Scientist: The target is a rhodanese domain-containing protein, with this sequence: MAFVLGSGLTGADWDFGHEGASIVGLWRFKFLSEGNLTSAGIPDGAVLDQGYSAWHSDGTEIMNSGRDPLTGSFCLGAWKQTGRSSFKLSHYAMNWSGLTVDAKGNVILDPKTKQPLNVLIGPSNISENVTVDGDRDSFQGTFTIENYDPLGKVLIRLTGKVTAVRLTADSPGFVQ

The starting minibinder is: MSEEDREILEEAKEVGERLAEELGYDKVSPKLRDKEFTADVLRRYGLKYDSENARFVVVTLEKDGRSFTVLVALERS

Modelled complex:
């Protein structure tokens, strides 16, 4: 009698793996800078990015970032549960320069394609450690962004806090 | 930071200021990329800049929490 109930409630029953995890769903997120003033000149509290992310029960995640699409605004990740309400994400994108201009401000063209030059910088990673609130309608945590050159040299490392609110079919069209 | 680097950053900032006025931004923040980055970009894209005299500067334009980033190519004569 006490056997299965006690054991199940103390461990395996609260661990839903991916299917019932509280992180699963659609979120409106913000990345807020923290700890980047000395290294990058970015004051604490500055919004580094914002947008939408979907965390799927299969352990993957996608993000519609608010970055200029020319610099790379589509990101993909993998997540796992680390506690009853805690989750880790490793999230990847390709980082691009955006338009390139000369000293007169004229757009530089790629000599081969004759299209506006947009330089591939390299891959990037965002790691997050987040906790979903008890009512399951928000999460908060920390993030680290690392942008690399094509050989893995870290070009910039940014840190800060992530906050998010859940979106559902009943959410208003505009969420801050 | 060398005097040459400072001059390059000021030139890039002036380019950024002209762009900011045209595009409706207020703040301009230049960030110089090193010679290794410059040489790599010139090689990968076959640009006709002289690798000894060219540099790239990332210039970020900002207004009210919005930003727009460009890469500025500069060459010493």
């Amino acid at each position: 009698m006490a056997f299965v109930l006690g054991s199940g409630l103390t461990g395996a029953d609260w661990d839903f793996g991916h299917e019932g995890a509280s992180i699963v769903g659609l979120w409106r997120f913000k990345f807020l800078s923290e700890g980047n003033l000395t290294s990058a000149g970015i004051p604490d509290g500055a919004v580094l990015d914002q947008g939408y992310s979907a965390w799927h029960s299969d352990g993957t995640e996608i993000m519609n970032s608010g970055r200029d699409p020319l610099t790379g605004s589509f990101c993909l990740g993998a997540w796992k549960q680390t506690g009853r309400s805690s989750f880790k994400l490793s999230h990847y994108a390709m980082n691009w320069s955006g338009l390139t201009v000369d000293a007169k401000g004229n757009v530089i063209l790629d000599p081969k394609t004759k299209q506006p030059l947009n330089v591939l910088i390299g891959p990037s990673n965002i790691s997050e450690n987040v906790t979903v609130d008890g009512d399951r309608d928000s999460f908060q945590g920390t993030f680290t962004i690392e942008n690399y050159d094509p050989l893995g040299k870290v070009l910039i490392r940014l840190t800060g806090k992530v906050t998010a609110v859940r979106l559902t079919a009943d959410s208003p069209g505009f969420v801050q | 930071m060398s005097e040459e680097d400072r001059e390059i950053l000021e030139e890039a900032k002036e380019v950024g200021e002209r762009l900011a006025e045209e595009l409706g931004y207020d703040k301009v923040s230049p960030k110089l990329r090193d010679k290794e980055f410059t040489a790599d970009v010139l090689r990968r894209y076959g640009l006709k800049y002289d690798s000894e005299n060219a540099r790239f500067v990332v210039v970020t334009l900002e207004k009210d929490g919005r930003s727009f980033t460009v890469l500025v190519a500069l060459e010493r004569s």

All structures and binding effects here are inferred by computation rather than observed.

Take F37L, R44K and L74I together. Is predicted binding increased, decreased or unchanged?

Colleague: Greatly decreased. In the starting binder, Phe37 rests against the target's Ile121, Arg44 hydrogen-bonds to the backbone of Leu120, and Leu74 meets Ala103. Lysine is shorter than arginine and might miss that bond, but the variant cannot be placed reliably on the target, so the cause stays open.

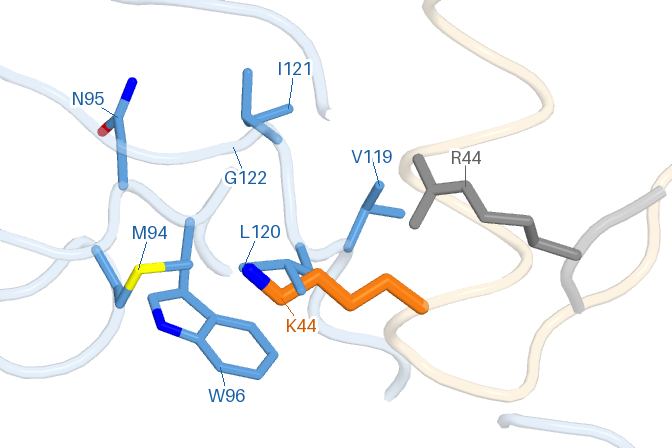
R44K, with the variant laid onto the earlier pose near target Val119, Leu120 and Ile121, showing the old side chain in gray, the new in orange and target residues in blue. Throughout, dashed lines are the polar contacts of just the one model drawn; the text counts only contacts that most of the models share.

Scientist: Does the binder bind better with F56L and L71F?

Colleague: No, it is predicted to bind far worse. Leu71, in the binder's third strand, originally lies against target Ser97, Thr100 and Val119, while its backbone pairs with Leu99 and Val101. Phe56, in the second strand, only grazes Thr100. No dependable arrangement emerges afterward, and either replacement could be responsible.

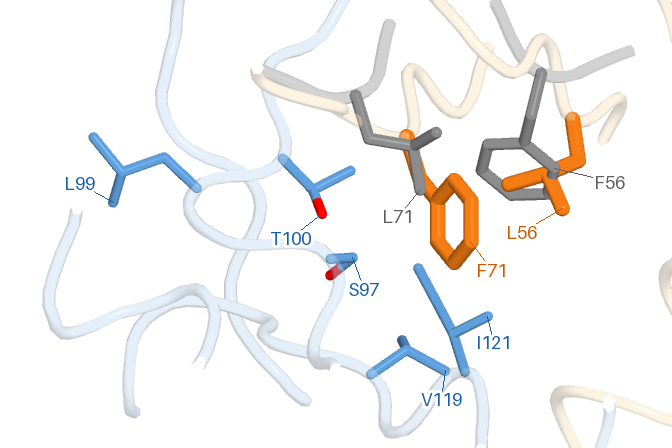
L71F and F56L, with target Ser97, Leu99, Thr100, Val119 and Ile121.

Scientist: How would V15A, Y45D and T69S change engagement with the target?

Colleague: They sharply weaken predicted engagement, leaving the binder's position uncertain. Before the change, its Val15 touches target Ala103 and its Thr69 skims Ser97. Tyr45, in the second helix, covers Leu117 and Val119 and hydrogen-bonds to Leu120's backbone. A short, charged aspartate probably suits that greasy patch poorly.

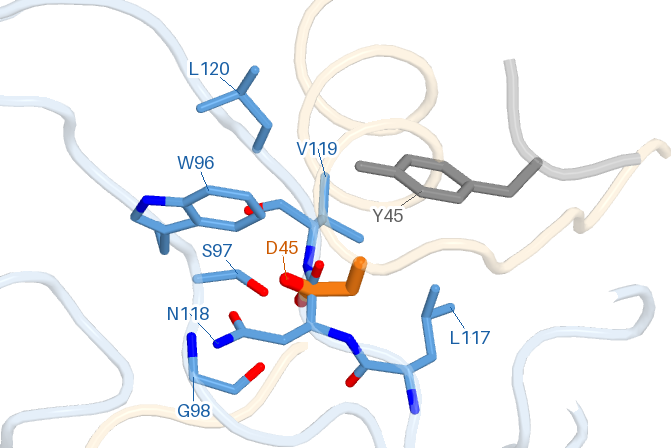
Y45D, with the variant laid onto the earlier pose near target Leu117, Val119 and Leu120.

Scientist: Are L19S and L47D deleterious to binding?

Colleague: Yes, severely so in the prediction, which yields no trustworthy complex. The binder's Leu47 sits in a loop against target Pro111 and Leu117, and Leu19, in the first helix, brushes Val101 and Gly105. Both replacements make a nonpolar side chain polar, which might undermine the interface or the binder's own fold.

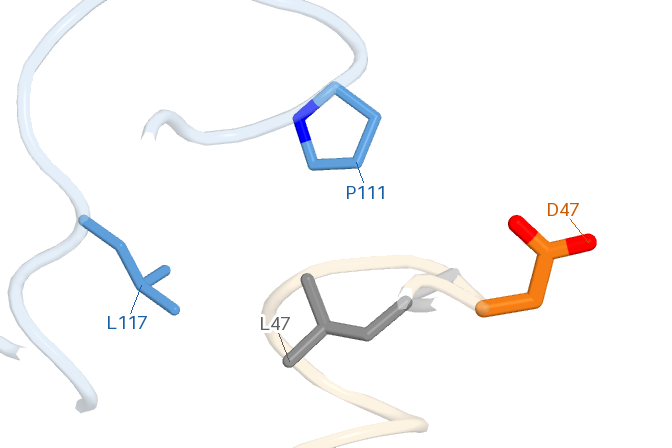
L47D, with the variant laid onto the earlier pose beside target Pro111 and Leu117.

Scientist: With Y45M and F68A, would the binder hold on more firmly?

Colleague: No, the expected hold is much looser, again without a well-defined complex. Methionine keeps binder position 45 nonpolar but gives up the ring and hydroxyl that face target Leu117, Val119 and Leu120. Alanine removes the third-strand ring that grazes target Asp68. Their effects cannot be separated here.

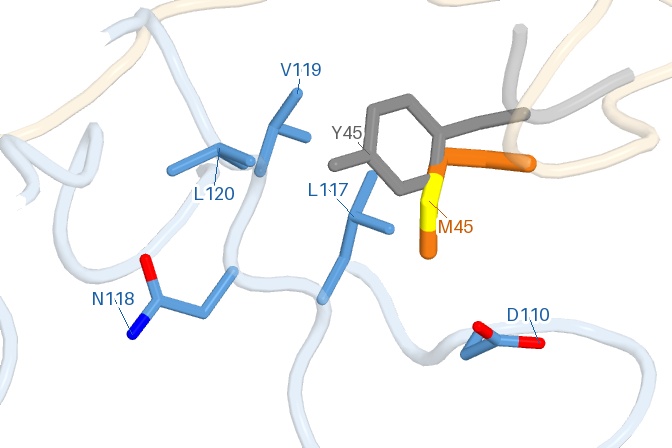
Y45M, with target Leu117, Val119 and Leu120.

Scientist: Would a variant with E14K, R33Y and A73V outcompete the starting design?

Colleague: Yes, it is predicted to, and it becomes the working design. The binder's loop residue Arg33 touches target Leu155, whereas Tyr33 spreads across Ile121, Leu155 and Ile156, a nonpolar surface that plausibly prefers a ring. Binder Lys31 also reaches Ile156. Val73 keeps alanine's backbone bond to target Val101, and position 14 makes no lasting contact either way. Tyr33 is the likeliest contributor, though all three replacements carry forward.

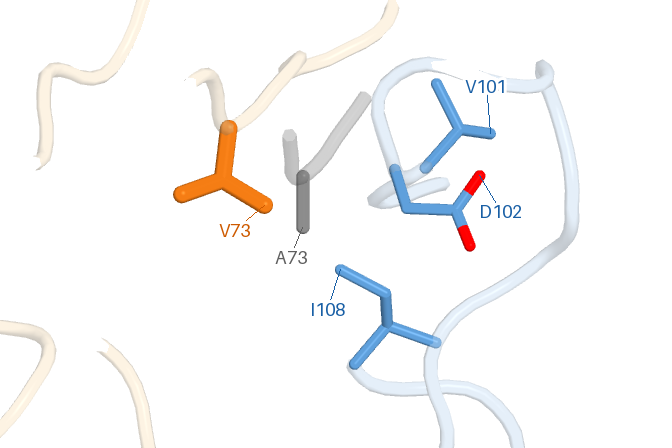
A73V, with target Val101, Asp102 and Ile108.

Scientist: How would you classify the effect of R18L, F68Y and V72A on binding?

Colleague: Essentially unchanged in the prediction, so the working design stays. Leu18 cannot make arginine's hydrogen bond to the backbone of target Ala103 and merely skims Lys104. Tyr68 touches target Leu99 more lightly than phenylalanine does, and Ala72 draws back from Val101. A new bond from binder Lys31 to the backbone of target Ser39 may compensate.

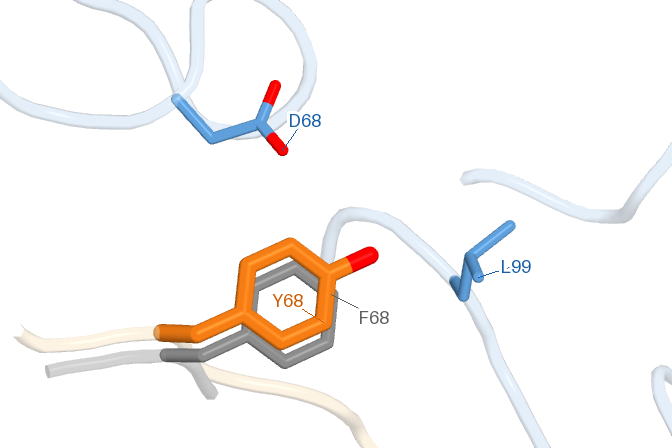
F68Y, with target Asp68 and Leu99.

Scientist: Is binding any better with V58E and F68M?

Colleague: No, it is modelled as about the same, and neither is kept. The binder's Val58 has only a faint contact with target Ile156, its Phe68 leans on Leu99, and neither new side chain settles against the target. Binder Glu36 gains a salt bridge to target Lys153, perhaps offsetting those losses.

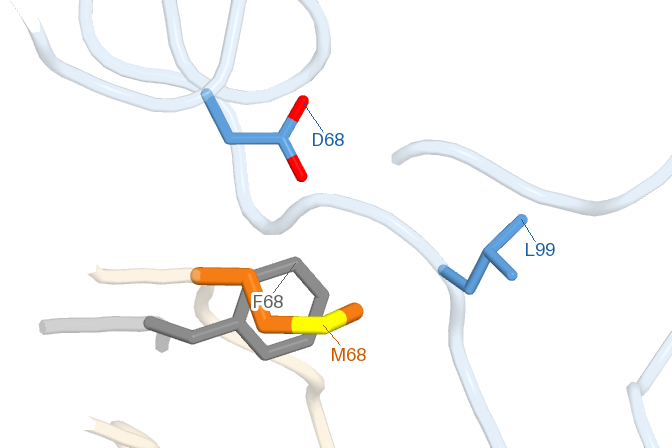
F68M, with target Asp68 and Leu99.

Scientist: What do E62Y and F68Y do to engagement?

Colleague: They greatly strengthen predicted engagement, and both join the working design. In the second strand, Glu62 hardly reaches target Ala46, but Tyr62 nestles among Ile42, Leu48 and Leu158. Tyr68 extends phenylalanine's Leu99 contact to target Asp68, Thr71 and Gly98, hydrogen-bonding to Gly98's backbone. Binder Tyr33 gains a bond to the backbone of target Ile121, while Arg44 loses its bond to Leu120. Since F68Y appeared earlier without a net gain, I suspect the ring at 62 matters most, or that the tyrosines cooperate.

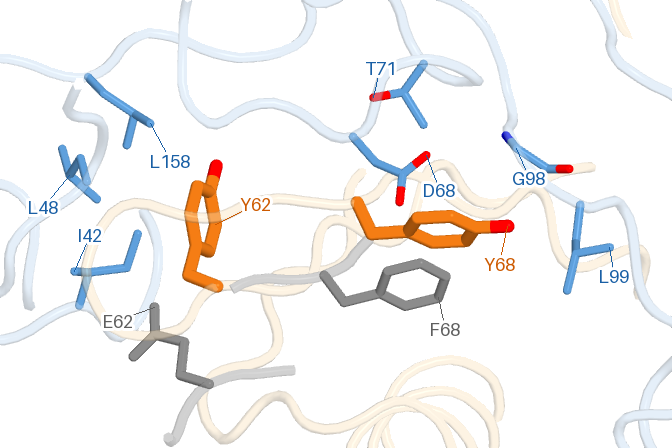
F68Y and E62Y, with target Ile42, Leu48, Asp68, Thr71, Gly98, Leu99 and Leu158.

Scientist: Do K27E, K31Y and L74F harm binding?

Colleague: No, together they are predicted to be neutral and are not retained. Glu27 meets target Pro43 just as lysine does, and Phe74 takes over leucine's contact with Ala103. In the first strand, Tyr31 trades lysine's bond to target Ser39 for one to Asn147, touching Leu155 as well as Ile156. Binder Tyr62 loses target Leu158, so the gains and losses may cancel.

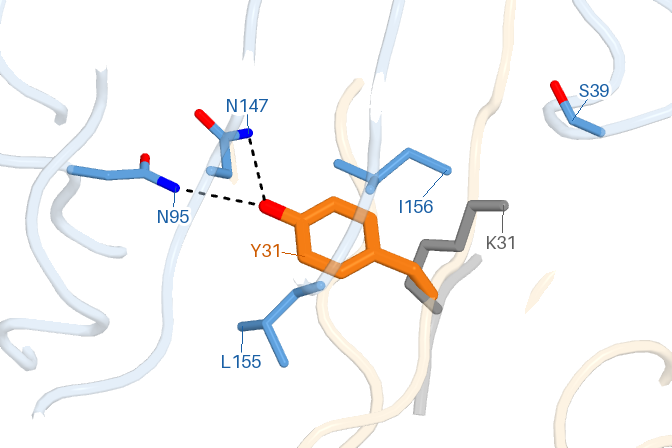
K31Y, with target Ser39, Asn147, Leu155 and Ile156.

Scientist: Would Y25Q, L47M and F56L give a firmer grip?

Colleague: No, a far weaker one is expected, so the working design stands. Gln25 gives up tyrosine's slight contact with target Asp68. Met47 keeps leucine's contact with Ile108 but exchanges Pro111 for Leu117, and Leu56 loses phenylalanine's hold on Thr100. Binder Lys31 and Tyr33 also lose their hydrogen bonds to the target's backbone. F56L has now featured in two large losses, hinting that its ring matters, perhaps partly by supporting the binder's fold.

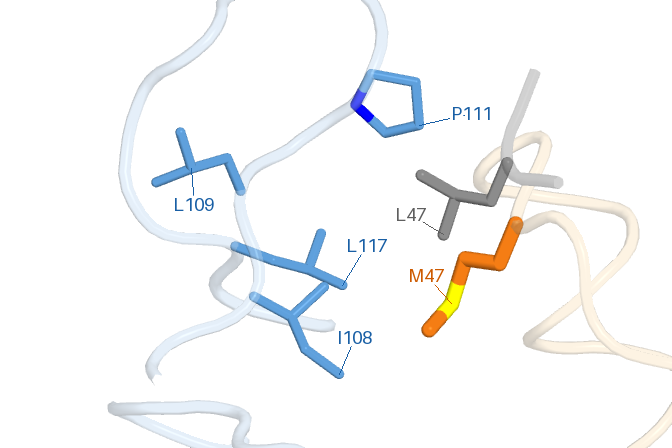
L47M, with target Ile108, Pro111 and Leu117.

Scientist: Would the K27R, L32E and Y45D variant outcompete the working design?

Colleague: No, the prediction has it losing. The local contacts hardly explain why: binder position 27 still meets target Pro43, 32 still grazes Leu155, and 45 still touches Leu117. Putting carboxylates beside those leucines may be costly, because charges prefer water. Elsewhere, binder Lys31 loses its bond to target Ser39, and Tyr33 leaves Pro150.

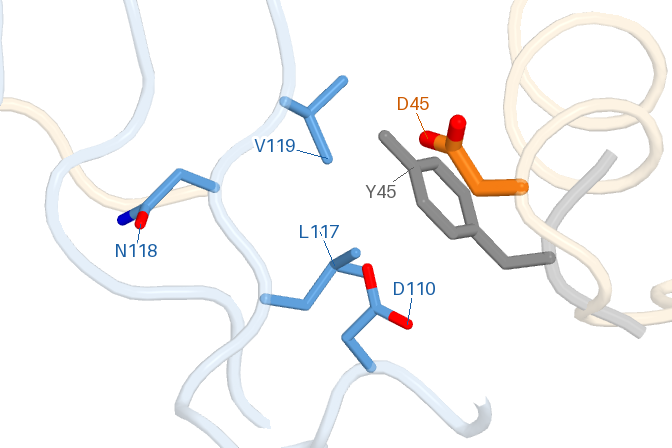
Y45D, with target Asp110, Leu117 and Val119.

Scientist: With F37N, Y49L and Y68L, does binding rise, fall or stay level?

Colleague: Predicted binding stays about level, and nothing is carried forward. The binder's Phe37 lies along target Asp149, Pro150 and Leu151, while Asn37 keeps only Asp149 but hydrogen-bonds to it. Leu49 loses tyrosine's contact with target Ile108. Leu68 still touches target Asp68 and Gly98, without the hydrogen bond or the Thr71 and Leu99 contacts. Apparently none of these three rings is indispensable.

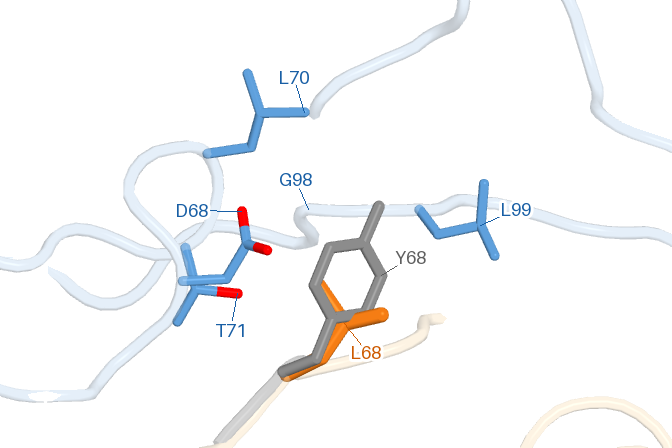
Y68L, with target Asp68, Thr71, Gly98 and Leu99.

Scientist: Do L32I and L71E make a better binder?

Colleague: No, a far worse one by prediction. Ile32 loses only leucine's glancing contact with target Leu155. Glu71 keeps Ser97 and the backbone bond to Val101, but lets go of target Thr100, Val119 and Ile121 and the backbone bond to Leu99. The whole binder shifts. A charge in this largely nonpolar pocket is the more plausible cause.

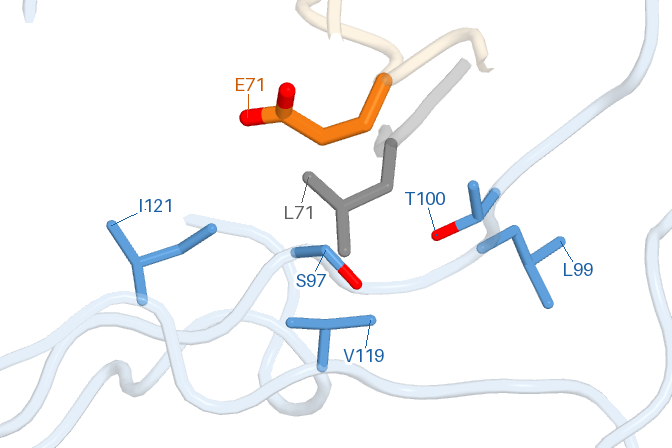
L71E, with target Ser97, Leu99, Thr100, Val119 and Ile121.

Scientist: How does engagement respond to Y68D and V70G?

Colleague: It weakens greatly in the prediction. Tyrosine's contacts around target Gly98 disappear, and the binder's new Asp68 sits close to the target's own Asp68, where the negative charges should repel. Gly70 removes the valine side chain that rests on target Leu99 and Val101, and glycine tends to loosen a strand. Both could contribute.

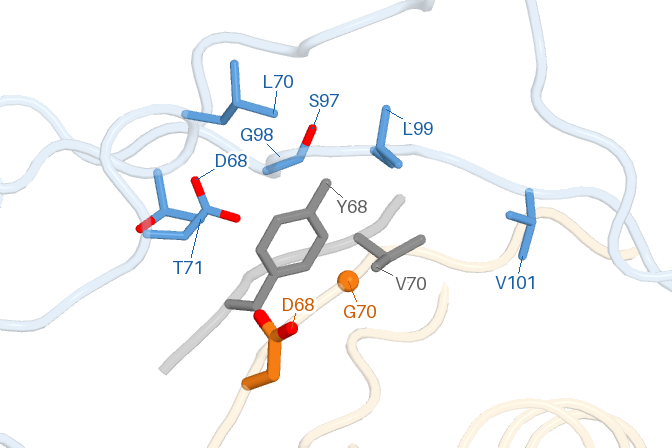
Y68D and V70G, with target Asp68, Gly98, Leu99 and Val101.

Scientist: Are R18W, Y45W and V73Y detrimental?

Colleague: Yes, predicted binding suffers heavily, despite added local contact. Arg18 only skims target Ala103 and Lys104, whereas Trp18 lies on Gly105. Trp45 adds Val119 to tyrosine's Leu117 contact. Tyr73 keeps the backbone bond to Val101, adds one to Ala103, and reaches Asp102 and Ile108. However, binder Lys31 and Tyr33 lose their bonds to target Ser39 and Ile121, so the extra bulk may disturb the fit farther away.

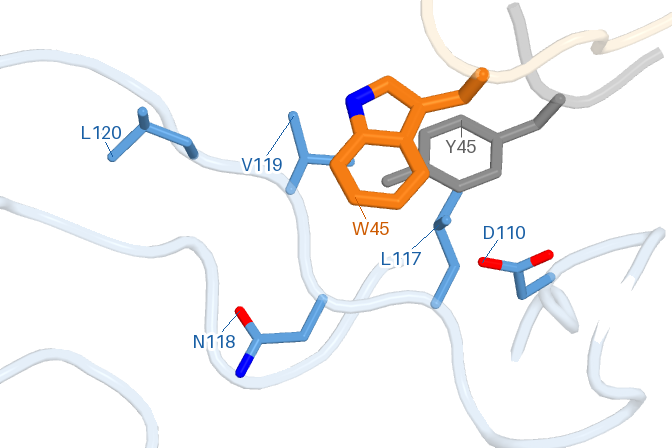
Y45W, with target Leu117, Val119 and Leu120.

Scientist: Would the binder cling more tightly with Y33L, Y62F and G65N?

Colleague: No, much less tightly, as modelled. Leu33 keeps target Leu155 but loses tyrosine's contacts with Pro150 and Ile121, including the hydrogen bond. Phe62 retains Ile42 and Leu158, exchanging Leu48 for Ala40 and Ile156. Asn65 preserves glycine's loop backbone bond to target Val47 and also leans on that residue. The loss at binder position 33 is the clearest, but it is not isolated.

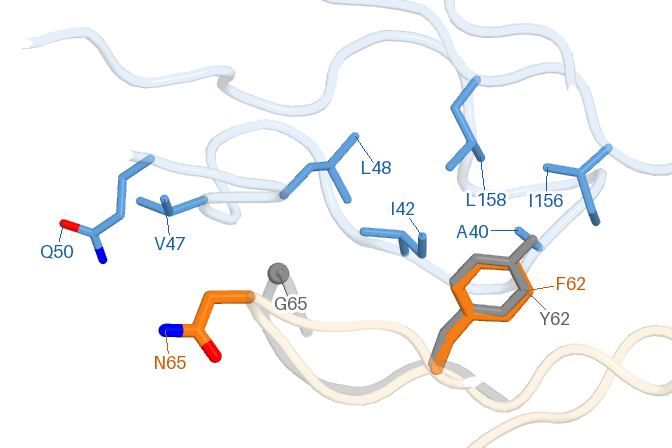
Y62F and G65N, with the old binder laid onto the new pose near target Ile42, Val47, Leu48 and Leu158.

Scientist: Would F37L with L71F beat the working design?

Colleague: Probably not; they look evenly matched in the prediction. Leu37 keeps target Asp149 and Leu151 while losing Pro150. Phe71 reproduces leucine's contacts with target Ser97, Thr100, Val119 and Ile121 and its backbone pairing. Both replacements appeared in early variants that fared badly, so their companions there, or the different surrounding sequence, may explain those losses.

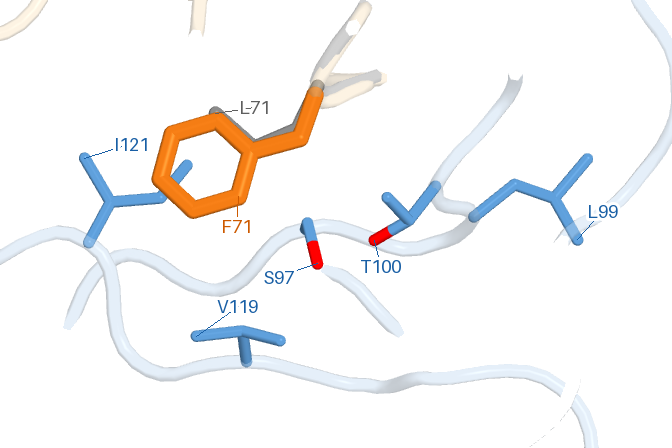
L71F, with target Ser97, Leu99, Thr100, Val119 and Ile121.

Scientist: Which design comes out best overall?

Colleague: The one carrying E14K, R33Y, E62Y, F68Y and A73V, which is predicted to bind far better than the start, with a confidently modelled interface: MSEEDREILEEAKKVGERLAEELGYDKVSPKLYDKEFTADVLRRYGLKYDSENARFVVVTLYKDGRSYTVLVVLERS

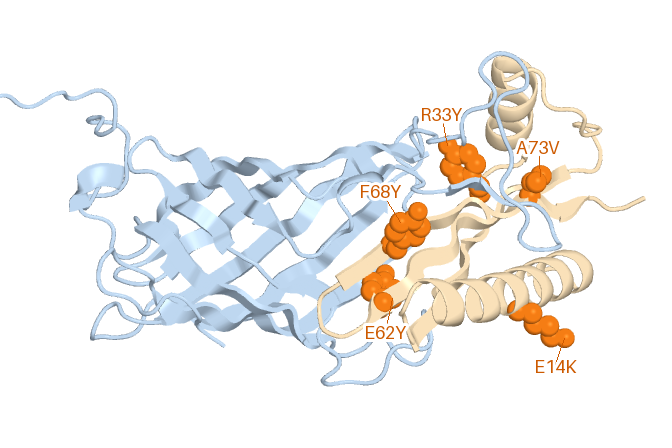
The whole final complex, with the target pale blue, the binder pale orange and side chains that differ from the start as orange spheres.

Scientist: So what does this target want from a binder?

Colleague: The predictions favor a strand, binder positions 67 to 73, whose backbone pairs with the target, especially along Gly98 to Val101. It should carry valine at 70 and a substantial nonpolar side chain at 71, where leucine and phenylalanine both fit. At 68, tyrosine makes extensive contact and leucine appears acceptable.

They also favor aromatic cover for the target's nonpolar patches: binder Tyr62 against Ile42, Leu48 and Leu158, and binder Tyr33 against Ile121, Pro150 and Leu155, with a hydrogen bond to Ile121's backbone. Binder Tyr45, Leu47 and Phe56 look worth keeping, since every variant replacing them fares worse, although always alongside other replacements. Binder positions 31, 37, 49 and 74 seem more forgiving.

The predictions argue against acidic side chains at binder positions 45, 47 and 71, which face nonpolar surfaces, and at 68, which faces the target's aspartate. They also caution against glycine in the pairing strand, and against added bulk that gains local contact while sacrificing hydrogen bonds elsewhere.